# Tuning a nanobody against an Anoxybacillus KinA pathway inhibitor

The target is an Anoxybacillus protein annotated as an inhibitor of the KinA sporulation pathway and a predicted exonuclease, or possibly one domain of it. The site is mostly helical, with acidic side chains around hydrophobic ones.

Target sequence: MVQLTNAQFEMVQQYAALLDTIEEGFEYIEESFMNYERTQGDEILADIFEAFSRINQTNVQLSHLFAEEQEIVKHLQLFAGVLEEAFKLDGKLDDANFKQQVIQQQLSPAFQAWKLSIQQALKKYMEQ

Starting nanobody: QVQLQESGGGLVQAGGSLRLSCAASGNIFRRNSFGWYRQAPGKEREFVAAIYLYGSTKYADSVKGRFTISRDNAKNTVYLQMNSLKPEDTAVYYCASILNDYWGQGTQVTVSS

All structures and binding outcomes here are computed, not measured. Numbering runs sequentially along each chain, without an antibody scheme. Each design mutates the reference, meaning the best binder so far, and is compared with it.

## p.Asn100Tyr/p.Asp101Glu

What do two longer side chains do in CDR3?

Result: They are predicted to destabilize the complex greatly. Asn100 hydrogen-bonds to target Asp47, while Asp101 grazes target Arg54. Tyrosine may be too bulky here, but no reliable pose emerges to check.

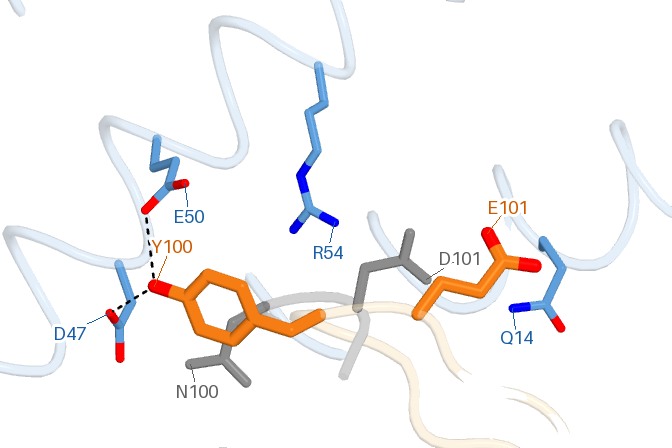
p.Asn100Tyr/p.Asp101Glu near target Asp47 and Arg54, with old side chains gray, new ones orange and target residues blue. Throughout, dashed lines are the polar contacts of just the one model drawn; the description keeps to bonds found in a majority of the models.

## p.Arg30Glu/p.Ser33His/p.Asp101Gly

How does the binder respond to two CDR1 mutations and a CDR3 glycine?

Result: It is predicted to bind far worse. Arg30 and Asp101 are peripheral, but Ser33 nestles against target Thr21 and hydrogen-bonds to it. Histidine might crowd that spot, though the binder's placement is uncertain.

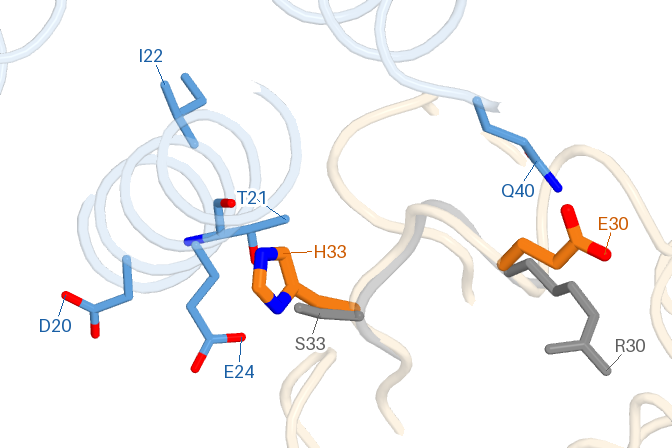
p.Arg30Glu/p.Ser33His overlaid on the earlier pose, near target Thr21 and Gln40.

## p.Lys58Asn/p.Leu99Thr

What about small polar residues in CDR2 and CDR3?

Result: The calculation strongly disfavors them. Lys58 forms a salt bridge with target Asp20, and Leu99 rests against target Thr21 and Asp47. Lost charge or lost hydrophobic bulk could be responsible; without a dependable pose, the question stays open.

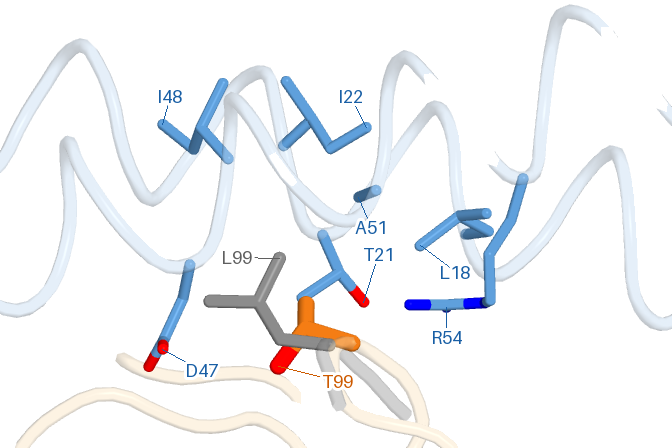
p.Leu99Thr overlaid on the earlier pose, near target Thr21, Asp47 and Arg54.

## p.Tyr54Lys/p.Asn100Thr

How do a CDR2 lysine and a CDR3 threonine fare?

Result: The pair comes out ahead in the prediction and becomes the reference. Tyr54 hydrogen-bonded to target Arg38 and the backbone of target Tyr28. Lys54 instead forms salt bridges with target Glu27 and Glu31, plausibly a better match for this acidic patch. Thr100 lies against target Asp47 without asparagine's hydrogen bond.

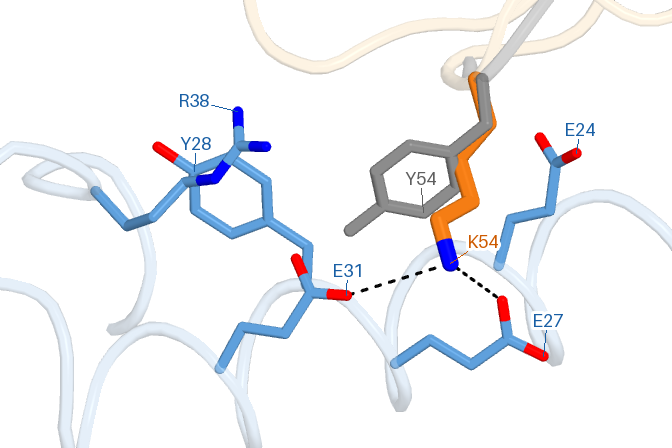
p.Tyr54Lys among target Glu24, Glu27, Tyr28, Glu31 and Arg38.

## p.Arg30Ser/p.Leu53Met/p.Gly55Asp

What follows from one CDR1 mutation and two in CDR2?

Result: This design is predicted to bind much more tightly, and all three carry forward. Ser30 hydrogen-bonds to target Gln40, which arginine only brushed. Flexible Met53 keeps the backbone hydrogen bond to target Glu24 and also reaches target Gly25, where the missing side chain leaves room. Position 55 makes no lasting contact before or after. The credit cannot be divided.

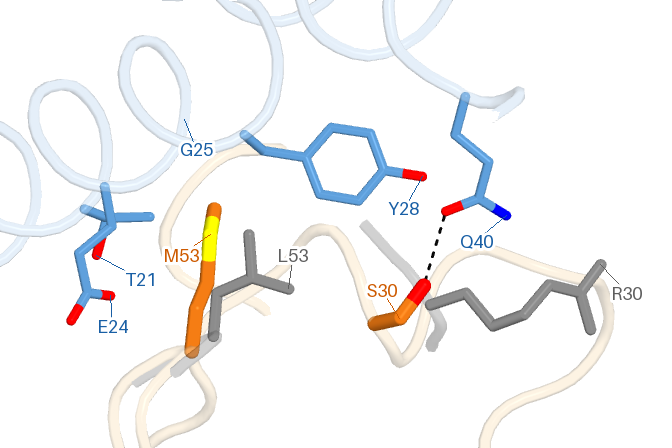
p.Arg30Ser/p.Leu53Met near target Glu24, Gly25 and Gln40.

## p.Asn27Phe/p.Arg31Ile

What happens when CDR1 becomes more hydrophobic?

Result: The variant falls far behind in the prediction. Arg31 forms salt bridges with target Glu43 and Asp47. Isoleucine touches target Tyr28, Gln40 and Ile44 but cannot pair with acids, a likely cost. Phe27 makes no steady contact, and Ser30 loses its hydrogen bond.

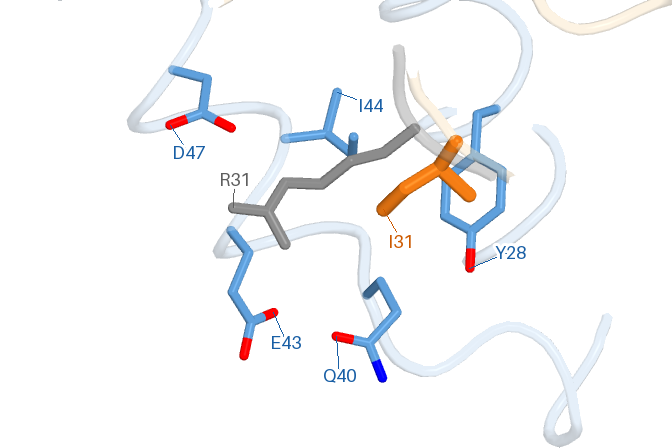
p.Arg31Ile among target Tyr28, Gln40, Glu43, Ile44 and Asp47.

## p.Asn27Asp/p.Tyr52Thr

How do an acid in CDR1 and a smaller residue in CDR2 compare?

Result: They are predicted to bind more weakly. Tyr52 covers target Ala17 and Asp20, whereas threonine turns to hydrogen-bond with target Glu24. That bond may not repay the lost ring contact. Position 27 stays marginal, and Arg31 loses its bridge to target Glu43.

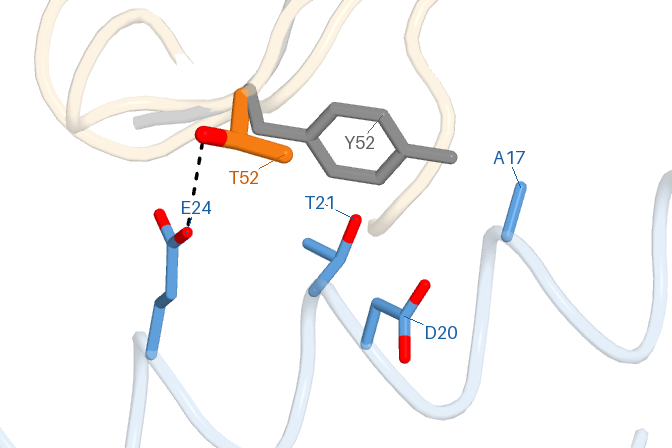
p.Tyr52Thr near target Ala17, Asp20 and Glu24.

## p.Lys54Ala/p.Ile98Val

What does trimming side chains in CDR2 and CDR3 do?

Result: A large destabilization of the complex is predicted. Alanine cannot reproduce Lys54's salt bridge to target Glu27, and valine shortens Ile98, which sits against target Ala17 and Leu18. Either loss could matter, and no trustworthy pose is found.

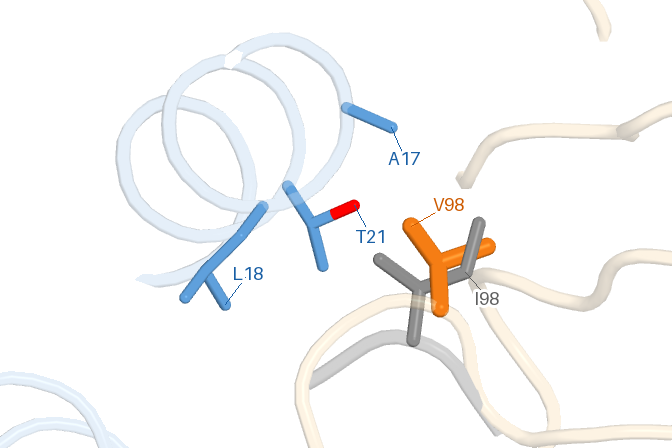
p.Ile98Val overlaid on the earlier pose, beside target Ala17, Leu18 and Thr21.

## p.Phe29Val/p.Tyr52Phe

What if CDR1 loses a ring and CDR2 a hydroxyl?

Result: The calculation favors this pair, making it the new reference. Phe52 covers target Ala17 and Asp20 just as tyrosine did, suggesting the hydroxyl is dispensable. Position 29 has no stable contact either way. Arg31 trades its bridge to target Glu43 for a hydrogen bond to target Gln40, and framework Glu44 bonds to the backbone of target Ala7. Contacts at the mutated positions do not explain the gain.

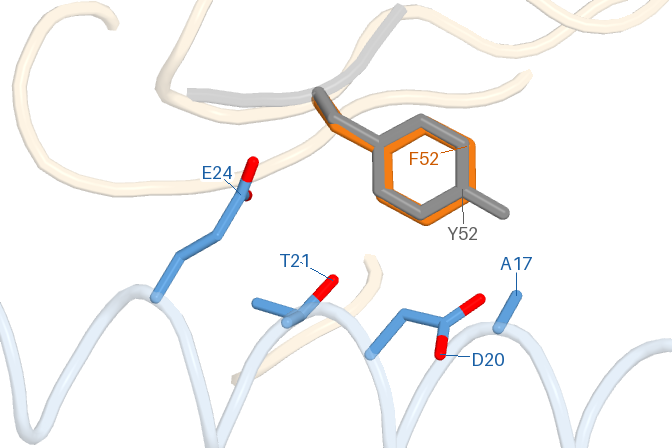
p.Tyr52Phe near target Ala17, Asp20, Thr21 and Glu24.

## p.Asn32Gly/p.Ser33Leu

How does CDR1 take a glycine followed by a leucine?

Result: Binding is predicted to be much worse. Leu33 only skims target Ala17 and Thr21, without serine's hydrogen bond. Position 32 remains out of steady contact, though glycine could loosen the loop. Framework Tyr37 also leaves target Gln14, hinting at a wider shift.

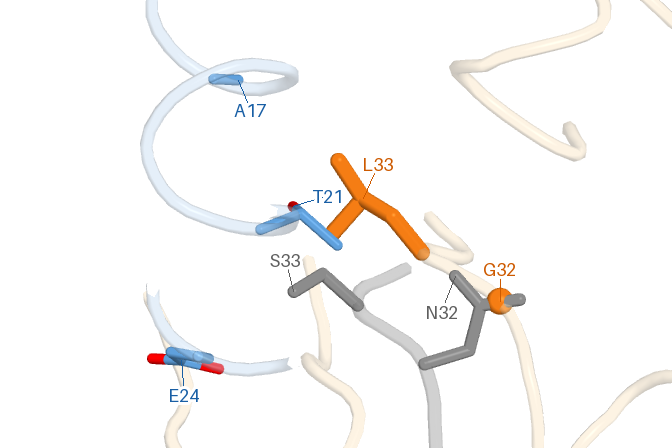
p.Asn32Gly/p.Ser33Leu near target Ala17, Thr21 and Glu24.

## p.Asn27Gln/p.Ser33Leu/p.Met53Thr

What about Leu33 with different partners in CDR1 and CDR2?

Result: This trio is heavily disfavored by the calculation, and no convincing pose forms. Asn27 is peripheral, but Ser33's hydroxyl is gone, and threonine is probably too short to match Met53's reach across target Glu24, Gly25 and Tyr28.

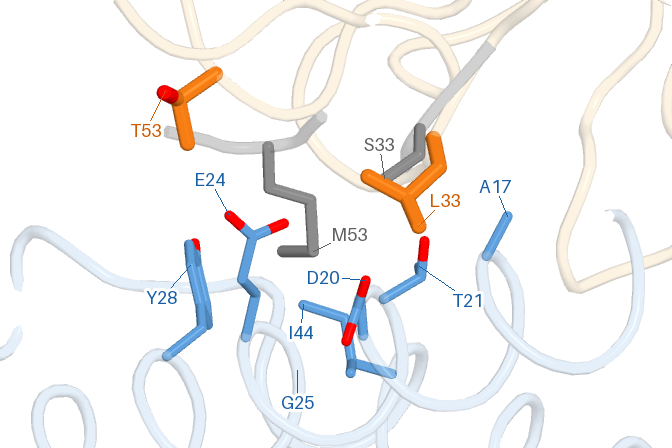
p.Ser33Leu/p.Met53Thr overlaid on the earlier pose, near target Thr21, Glu24, Gly25 and Tyr28.

## p.Ser33Leu/p.Ser56Val

And Leu33 paired with a CDR2 valine?

Result: Far weaker binding is predicted, with no settled pose. Ser56 hardly reaches target Glu24, so suspicion falls on replacing Ser33, whose small polar side chain seems suited to target Thr21.

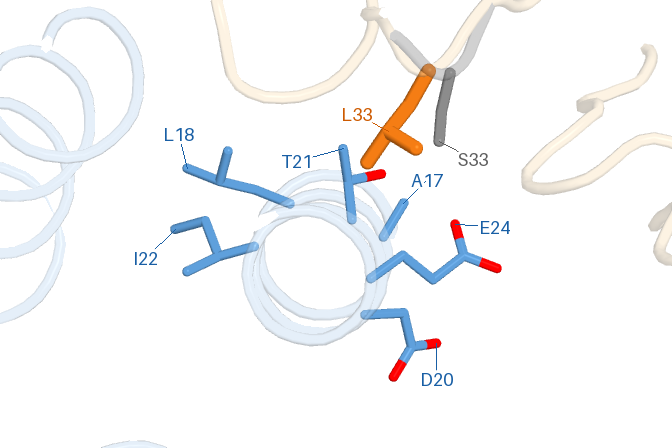
p.Ser33Leu overlaid on the earlier pose, near target Asp20, Thr21 and Glu24.

## p.Ser33Gln/p.Leu99Asp

How do a CDR1 glutamine and a CDR3 aspartate perform?

Result: They come out far behind in the prediction. Glutamine is polar but much longer than serine. Leu99 contacts target Thr21, Asp47 and Ile48, so aspartate would bring a negative charge to a partly hydrophobic spot beside another acid. The pose is too uncertain to confirm either explanation.

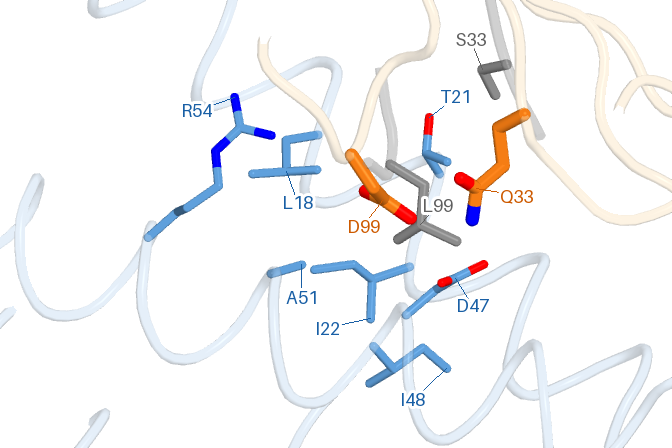
p.Ser33Gln/p.Leu99Asp near target Thr21, Asp47, Ile48 and Arg54.

## p.Arg31Gly/p.Ser56Ala

What is the effect of shrinking one residue each in CDR1 and CDR2?

Result: The complex is predicted to be much less stable. Arg31 spans target Gln40, Glu43, Ile44 and Asp47, while Gly31 merely grazes target Arg54. Ala56 loses only a faint contact, so the missing arginine is the likelier cause.

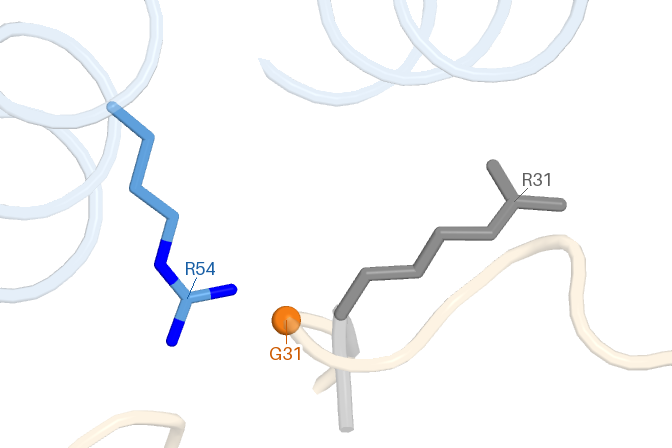
p.Arg31Gly near target Arg54, with the old binder overlaid on the new pose.

## p.Arg31Gln/p.Asp101Tyr

What do neutral replacements for charges in CDR1 and CDR3 bring?

Result: The design is predicted to bind far more weakly and has no reliable pose. Glutamine can hydrogen-bond but cannot replace Arg31's salt bridge to target Asp47. Tyrosine also removes Asp101's negative charge beside target Arg54.

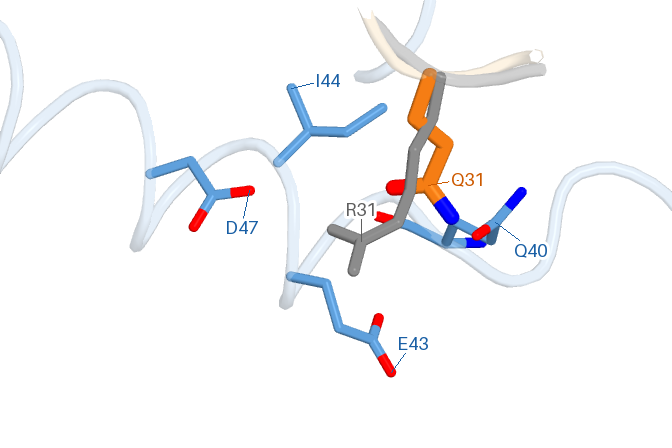
p.Arg31Gln overlaid on the earlier pose, near target Gln40, Glu43, Ile44 and Asp47.

## The final design

The best design carries p.Phe29Val/p.Arg30Ser/p.Tyr52Phe/p.Leu53Met/p.Tyr54Lys/p.Gly55Asp/p.Asn100Thr. It is predicted to bind far better than the start, with a confidently modelled interface.

Final nanobody: QVQLQESGGGLVQAGGSLRLSCAASGNIVSRNSFGWYRQAPGKEREFVAAIFMKDSTKYADSVKGRFTISRDNAKNTVYLQMNSLKPEDTAVYYCASILTDYWGQGTQVTVSS

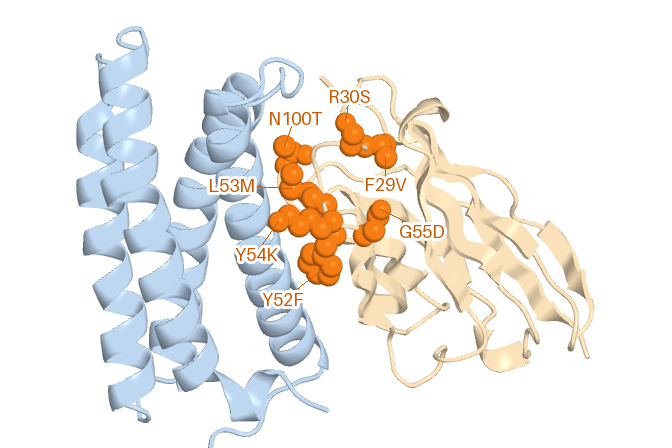
The whole final complex, with the target pale blue, the binder pale orange and side chains that differ from the start as orange spheres.

## What this target wants from a binder

Every design combines mutations, so these preferences are inferences. The predictions favor positive charge facing the target's acids: binder Arg31 at target Asp47, and binder Lys54 at target Glu27. They favor small polar residues at binder positions 30 and 33, hydrogen-bonding to target Gln40 and Thr21.

Against the helices, they favor an aromatic ring at binder position 52, flexible methionine at 53, and hydrophobic Ile98 and Leu99, followed by compact Thr100 and acidic Asp101. Framework Tyr37, Glu44 and Phe47 complete the modelled interface.

The calculations argue against enlarging binder Ser33, removing the charge from Arg31 or Lys54, or shrinking the side chains at binder positions 52, 53, 98 and 99.